Biochemist: Which surface does the binder cover on our target, a bacterial DUF3224 domain-containing protein?

The target sequence is: MPQAVGTFETEWDERVHDEEEGVSRFSATVSKVFRGDLDGTASLQVLRTVGQVRTSAGYVAMERVNATLHGRSGTFVLQHNGTMSGGKFALSVVMVPDSGTGELKGLAGEMVIVNADGKHSYAFDYTLAD

The starting 85-residue minibinder is: GKHMTPEEKREKGKEVAEEVAKEKGLNLEDMVPVLFLPKDGLALFLLDEDSQIAAAVFFDVEKESYVDIEDPYDTPQDYWLNDQI

The predicted pose of the binder on its target:
């Protein structure tokens, strides 16, 4: 199964933040620049809620990637679902089905993201149908 | 500037957790330490049994010292979100 690896940088543009009864909501757009086996850009729409316990939170995002993937060009969409509670977290970053365009038509996959030293790294495990 | 690898930062985080718990009169065994590794150092949060923040410090690698985190936007959930996106 092919794997694409590399790094990305982000730029945030916060749009909305409100709070009611100690539960806050946040939305933003984020731009990314991917380097490595994915080479290109992405834009994300992010929604986050922080619970009454301020260390409990969840987010979802839709990320449209415009890139080359191992030399094939096109777009695709990743959906994020993340949670944090009690010092533990879970994250799922998977392709929206059939969101691949151009040379990426038929792409399916799942991404793992690691951040250390302020540096984002990714590993994208994928399949690409002919 | 000074550089610490992620592994060195994790080891430093254990030392900082012990120092902070002692300084603030907390029993570290009752805490859940949560550690983030931003570019300039490390951010450590000690969560109590109700998942509330009992202590929050930033250790600056260059200065080799830590200070209390006072910024309301320097929270575990903000560090976590930045790590994921």
């Amino acid at each position: 199964m092919p794997q694409a690896v590399g790094t990305f940088e982000t730029e945030w543009d916060e749009r909305v933040h409100d709070e009611e009864e100690g539960v806050s909501r946040f939305s933003a757009t984020v731009s990314k620049v991917f380097r490595g086996d994915l080479d290109g850009t992405a834009s994300l729409q992010v929604l986050r809620t922080v619970g009454q316990v301020r260390t409990s939170a969840g987010y979802v995002a839709m990320e449209r990637v415009n890139a080359t993937l191992h030399g094939r060009s096109g777009t695709f969409v990743l959906q994020h679902n993340g949670t944090m509670s009690g010092g533990k977290f879970a994250l799922s970053v998977v392709m929206v089905p059939d969101s691949g365009t151009g040379e990426l038509k038929g792409l399916a996959g799942e991404m793992v993201i690691v951040n250390a030293d302020g540096k984002h790294s990714y590993a994208f495990d994928y399949t690409l149908a002919d | 500037g000074k550089h610490m690898t992620p592994e060195e930062k994790r080891e430093k985080g254990k030392e900082v957790a012990e120092e902070v718990a002692k300084e603030k009169g907390l029993n570290l065994e009752d805490m859940v330490p949560v550690l983030f590794l931003p570019k300039d150092g490390l951010a450590l949060f000690l969560l109590d049994e109700d998942s509330q923040i009992a202590a929050a410090v930033f250790f600056d690698v260059e200065k080799e010292s830590y200070v209390d985190i006072e910024d309301p936007y320097d929270t575990p959930q903000d560090y976590w979100l930045n790590d994921q996106i």

Structural biologist: It covers a face of beta strands bearing the target's W12, R48, Y59 and F89, plus loops around its T55 and D117. All structures and binding outcomes here are computed predictions, not measurements.

Biochemist: The first trial makes the binder substitutions L37N and N82L. L37 forms backbone hydrogen bonds with target D117 and G118, and N82 has one with target H120. Does the pair make the association less stable?

Structural biologist: Yes, it is predicted to be far less stable, so the start remains the running best. No reliable bound arrangement emerges, leaving no contacts to explain why.

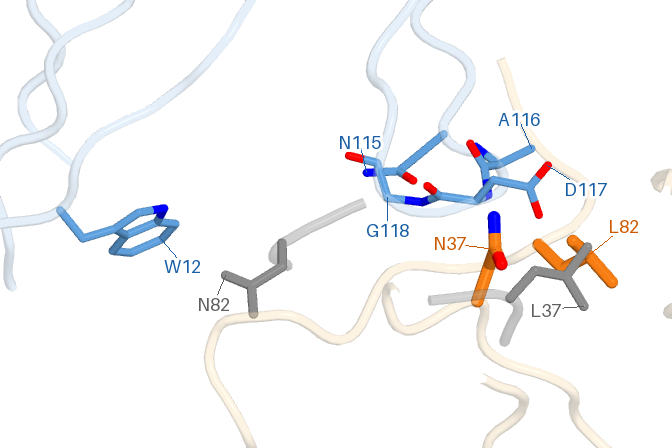
N82L and L37N laid onto the earlier pose, with old side chains gray, new ones orange, and target W12, N115, D117 and G118 blue. These views use one predicted model apiece and draw its polar contacts as dashes; the description keeps to bonds found in a majority of the models.

Biochemist: Binder L81 rests against target W12, R48 and Y59, and Q84 against target Y59 and L91. Do L81I and Q84M raise binding?

Structural biologist: They do in the prediction, and both enter the running best. I81 keeps the same partners, while the binder's new M84 lies against target L91. Methionine may suit that greasy spot better than a polar amide, though either substitution could be responsible.

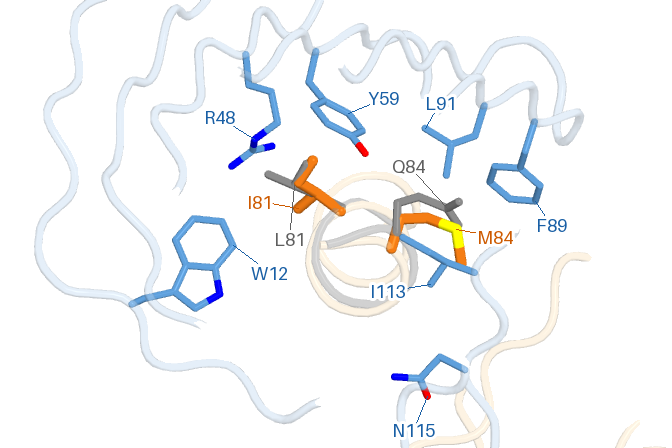
Q84M and L81I with target W12, R48, Y59 and L91.

Biochemist: Binder H3 grazes target D117, and P6, in the first helix, sits against target A116 and D117. Good or bad for binding: H3S with P6S?

Structural biologist: Very bad, as modelled. S3 has no steady partner, S6 only brushes target A116, and binder L37 loses its bond to target D117. Some contacts form elsewhere, but the pair may loosen the hold on this loop.

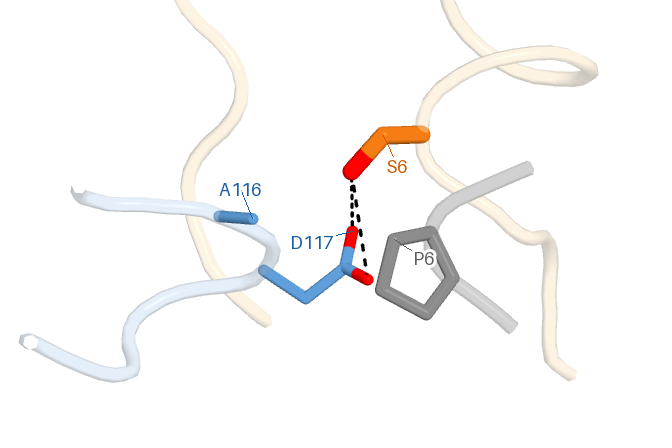
P6S with target A116 and D117.

Biochemist: Besides its backbone bonds, binder L37 touches target A116. The terminal I85 contacts target W12, V30, V46 and Y59, with a backbone bond to K32. Keep, cut or indifferent: L37I with I85V?

Structural biologist: Cut; predicted binding worsens. I37 loses the bond to target G118, and V85 trades target V30 and V46 for L44. Valine may be too short for that patch, although contacts with target T55 also go.

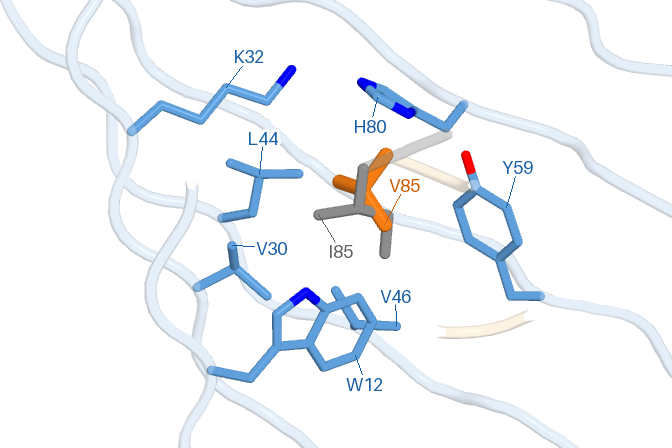
I85V with target W12, V30, L44, V46 and Y59.

Biochemist: Binder K9 forms a salt bridge with target D117, and D78 forms one with target R48. True or false: K9E with D78F would boost affinity.

Structural biologist: False; computed affinity falls sharply, and the binder has no dependable placement. Removing both charge pairs is a plausible cause, especially as glutamate could repel target D117.

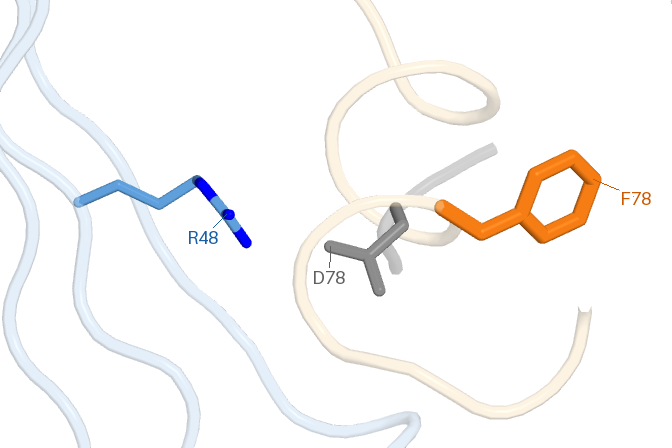
D78F with target R48.

Biochemist: Binder V32, in the first strand, skims target G86 and G87. P76, in the second helix, just reaches target M84. Do V32T and P76M destabilize the association?

Structural biologist: No, the modelled association becomes far more stable, and both join the running best. T32 keeps the same light contacts, while M76 settles against target T55 and M84. Its long nonpolar side chain probably fills space that proline cannot reach, but neither substitution is tested alone.

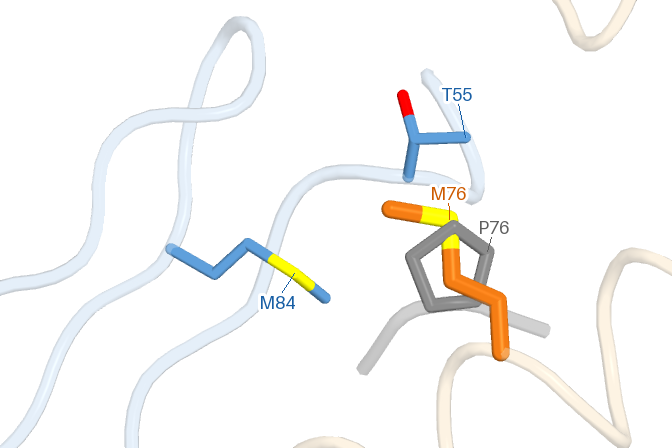
P76M with target T55 and M84.

Biochemist: Binder L47, in the second strand, leans on target T55, and I81 on target W12, R48 and Y59. Say whether L47T with I81M raises binding.

Structural biologist: It doesn't; it lowers predicted binding. T47 hardly reaches target T55, while M81 keeps the same neighbours. The shorter threonine may weaken packing, or flexible methionine may fit less snugly than isoleucine.

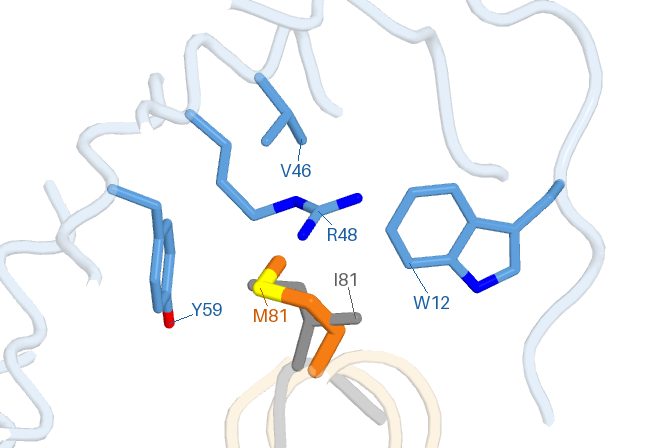
I81M with target W12, V46, R48 and Y59.

Biochemist: Binder F36 meets target F89, while Q77 touches target V50 and hydrogen-bonds to the backbone of target R54. Are F36W and Q77E good or bad for binding?

Structural biologist: Bad, by the prediction. W36 still meets target F89, and E77 exchanges its old contacts for a salt bridge with target R48. Glutamate lacks glutamine's hydrogen-bond donor, and the new bridge may not repay that loss.

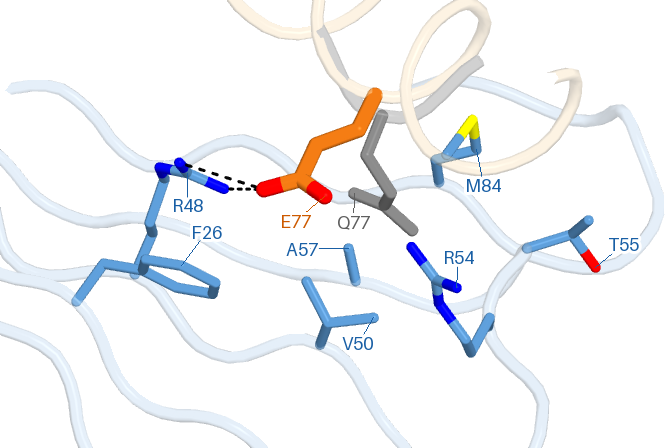
Q77E with target R48, V50 and R54.

Biochemist: Binder W80, in the second helix, spans target A57, G58, Y59, G82, T83, M84 and F89, and L37 holds the target's D117 loop. What's your call on L37F with W80L?

Structural biologist: Cut; expected binding is much worse. F37 keeps the backbone bonds but loses target A116, and L80 reaches only target M84 and F89. The target's glycines likely leave a flat floor that a broad indole ring covers better than leucine.

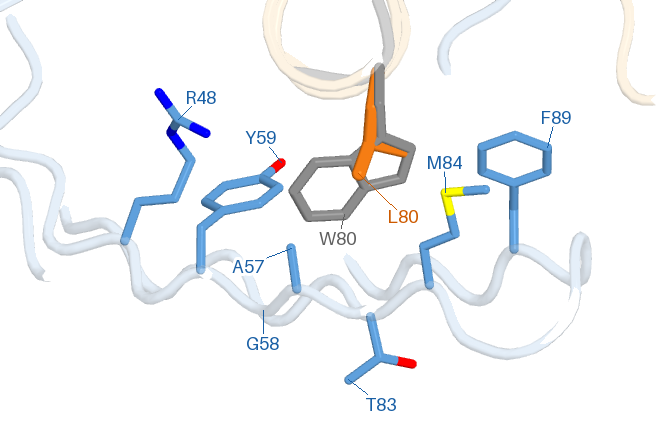
W80L with target A57, G58, Y59, M84 and F89.

Biochemist: Binder I53 sits in a loop against target T55, and N82 has its backbone bond to target H120. True or false: I53S with N82S would increase affinity.

Structural biologist: False; predicted affinity goes down. S82 preserves the bond, but S53 has no lasting contact. Less nonpolar cover over target T55 may be the cost.

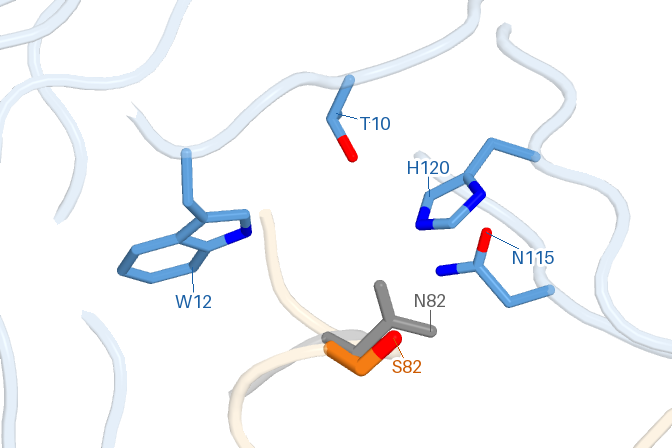
N82S with target T10, W12, N115 and H120.

Biochemist: Binder S51 has a backbone hydrogen bond to target T55, and I81 lies among target W12, R48 and Y59. Do S51L and I81Y make the complex less stable?

Structural biologist: Yes, its computed stability drops. L51 keeps the bond and adds target G86, while Y81 gains target V46 but loses Y59. The ring may be too bulky to sit as isoleucine does.

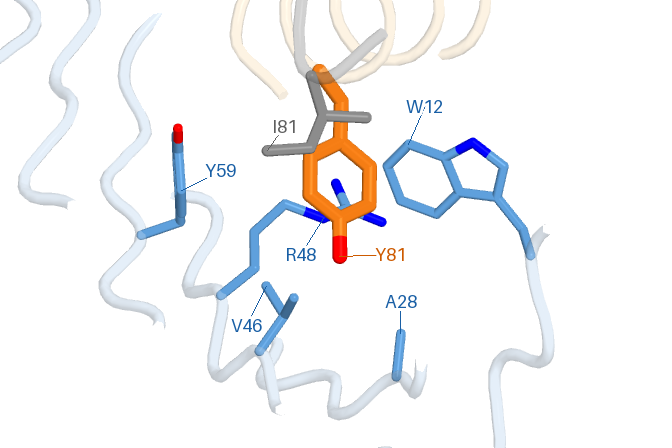
I81Y with target W12, V46, R48 and Y59.

Biochemist: Binder K39 lightly brushes target D117 and G118, and S51 bonds to target T55. Does K39R with S51A raise binding?

Structural biologist: It doesn't; predicted binding is flat, so the running best stands. R39 stays peripheral, and A51 keeps the bond, presumably because it needs no serine hydroxyl.

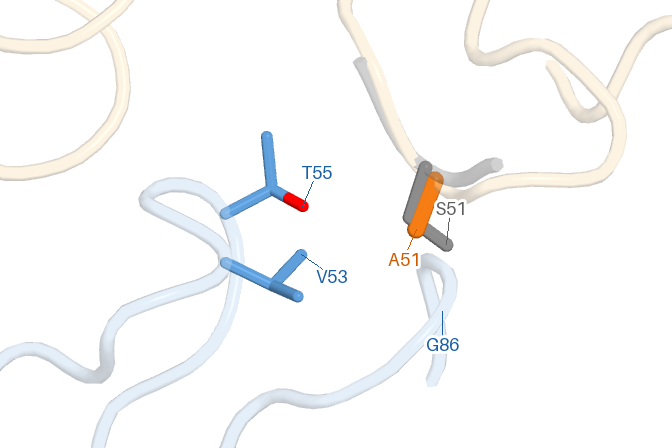
S51A with target V53, T55 and G86.

Biochemist: Binder K39 skirts that same loop, while I85 now rests on target W12, V46 and Y59. Good or bad: K39N with I85G?

Structural biologist: Bad for modelled binding. N39 remains marginal. G85 keeps the backbone bond to target K32 but has no side chain to bury, and binder I81 also loses target Y59. Lost hydrophobic packing is the likely cause.

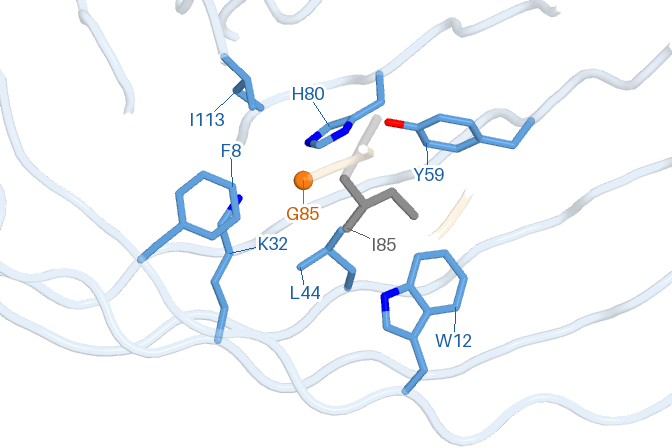
I85G with target W12, K32, L44 and Y59.

Biochemist: Binder F36 contacts target F89, and Y73 lies across target R54 and T55. Keep, cut or indifferent: F36I with Y73T?

Structural biologist: Cut; computed binding weakens. I36 still reaches target F89, but T73 loses target T55, and binder D74 loses its salt bridge to target R54. Tyrosine's ring may help seat that loop.

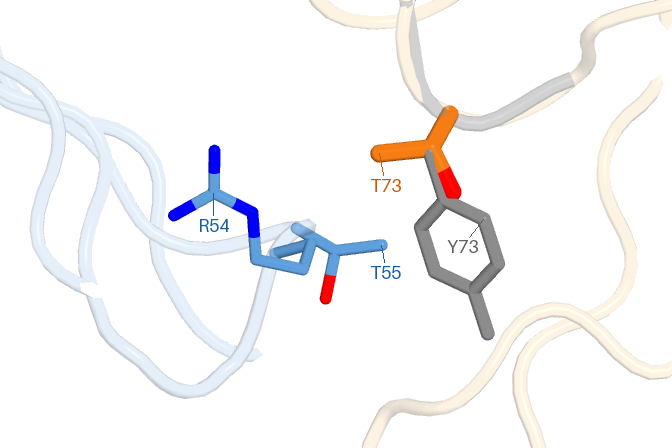
Y73T with target R54 and T55.

Biochemist: Binder D74 has that bridge, and K39 its faint contact with target D117 and G118. True or false: K39R with D74E would boost affinity.

Structural biologist: False; predicted affinity stays level, and neither is carried forward. R39 again stays peripheral, and E74 only grazes target R54, suggesting that this bridge contributes little.

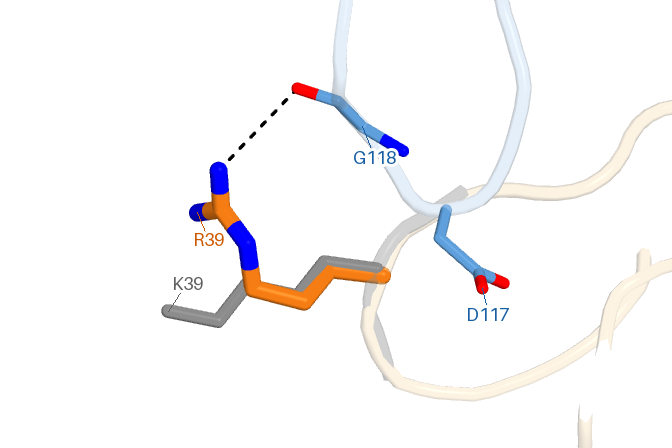
K39R with target D117 and G118.

Biochemist: Binder K9 pairs with target D117, and F36 with target F89. Do K9H and F36N make the association less stable?

Structural biologist: Yes, it is less stable in the prediction. Neither new residue holds a steady contact. Histidine is shorter than lysine and mostly uncharged, and polar asparagine poorly replaces a phenyl ring, so both losses may matter.

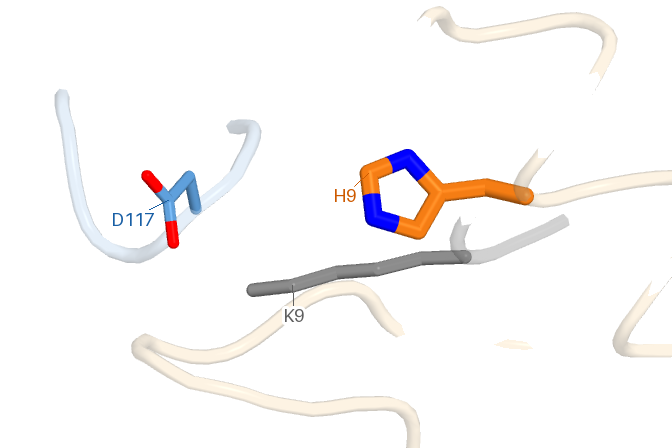
K9H with target D117.

Biochemist: Binder D74 bridges to target R54, and I85 nestles against target W12, V46 and Y59. Say whether D74R with I85K raises binding.

Structural biologist: It doesn't; expected binding falls. R74 scarcely meets target R54, and K85 keeps target W12 and gains V30 but loses V46 and Y59. Charge in a greasy patch probably hurts, and the two arginines may repel.

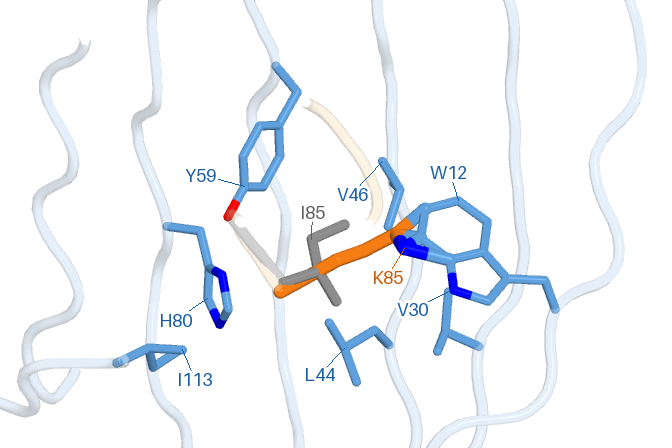
I85K with target W12, V30, V46 and Y59.

Biochemist: Binder P38 skims target D117 and G118, and N82 bonds to target H120. Good or bad: P38H with N82Y?

Structural biologist: Neither; predicted binding is about the same. H38 brushes target D117, and Y82 keeps its bond while adding packing against target N115 and H120. Binder L37 loses its backbone bonds, so gains and losses may cancel.

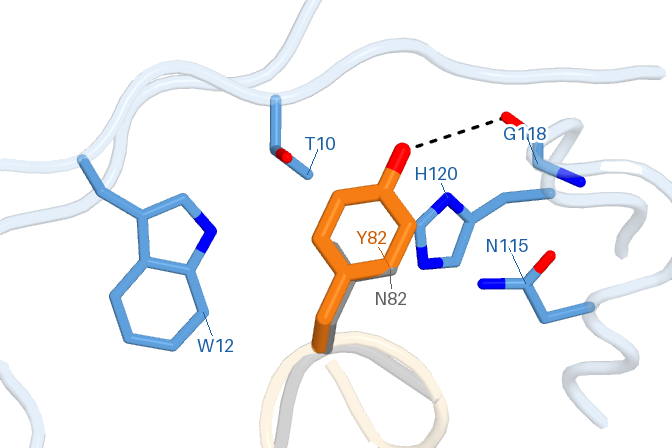
N82Y with target W12, N115 and H120.

Biochemist: Which design comes out best overall?

Structural biologist: The one carrying V32T, P76M, L81I and Q84M, which is predicted to bind far better than the start, with a confidently modelled interface.

Its sequence is: GKHMTPEEKREKGKEVAEEVAKEKGLNLEDMTPVLFLPKDGLALFLLDEDSQIAAAVFFDVEKESYVDIEDPYDTMQDYWINDMI

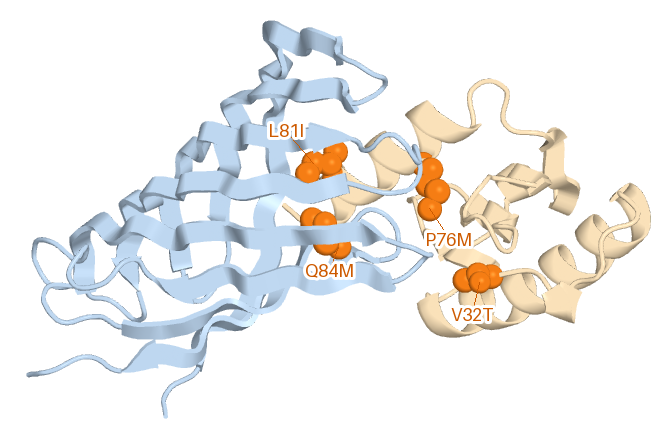
The final complex, with the target pale blue, the binder pale orange and side chains that differ from the start as orange spheres.

Biochemist: So what does this target want from a binder?

Structural biologist: The substitutions come in pairs, so preferences at single positions are inferences. The predictions favor an interface carried by the binder's second helix and tail: a broad aromatic at 80 over the target's glycines, isoleucines at 81 and 85 against target W12 and Y59, and methionines at 76 and 84. In the final design, binder M76 covers target T55 and M84, while binder M84 meets target Y59, F89 and L91.

Around that core, they favor binder L47, I53 and Y73 enclosing target T55, a neutral amide at 77 for the backbone of target R54, and phenylalanine at 36 against target F89. Binder P6, L37 and a positive charge at 9 suit the target's D117 loop.

Binder positions 39, 51 and 74 appear to tolerate conservative substitutions. The predictions disfavor shrinking binder W80, placing methionine or tyrosine at 81, making 85 smaller or charged, swapping the packing around target T55 for small polar groups, and removing the salt bridges to target D117 and R48 together.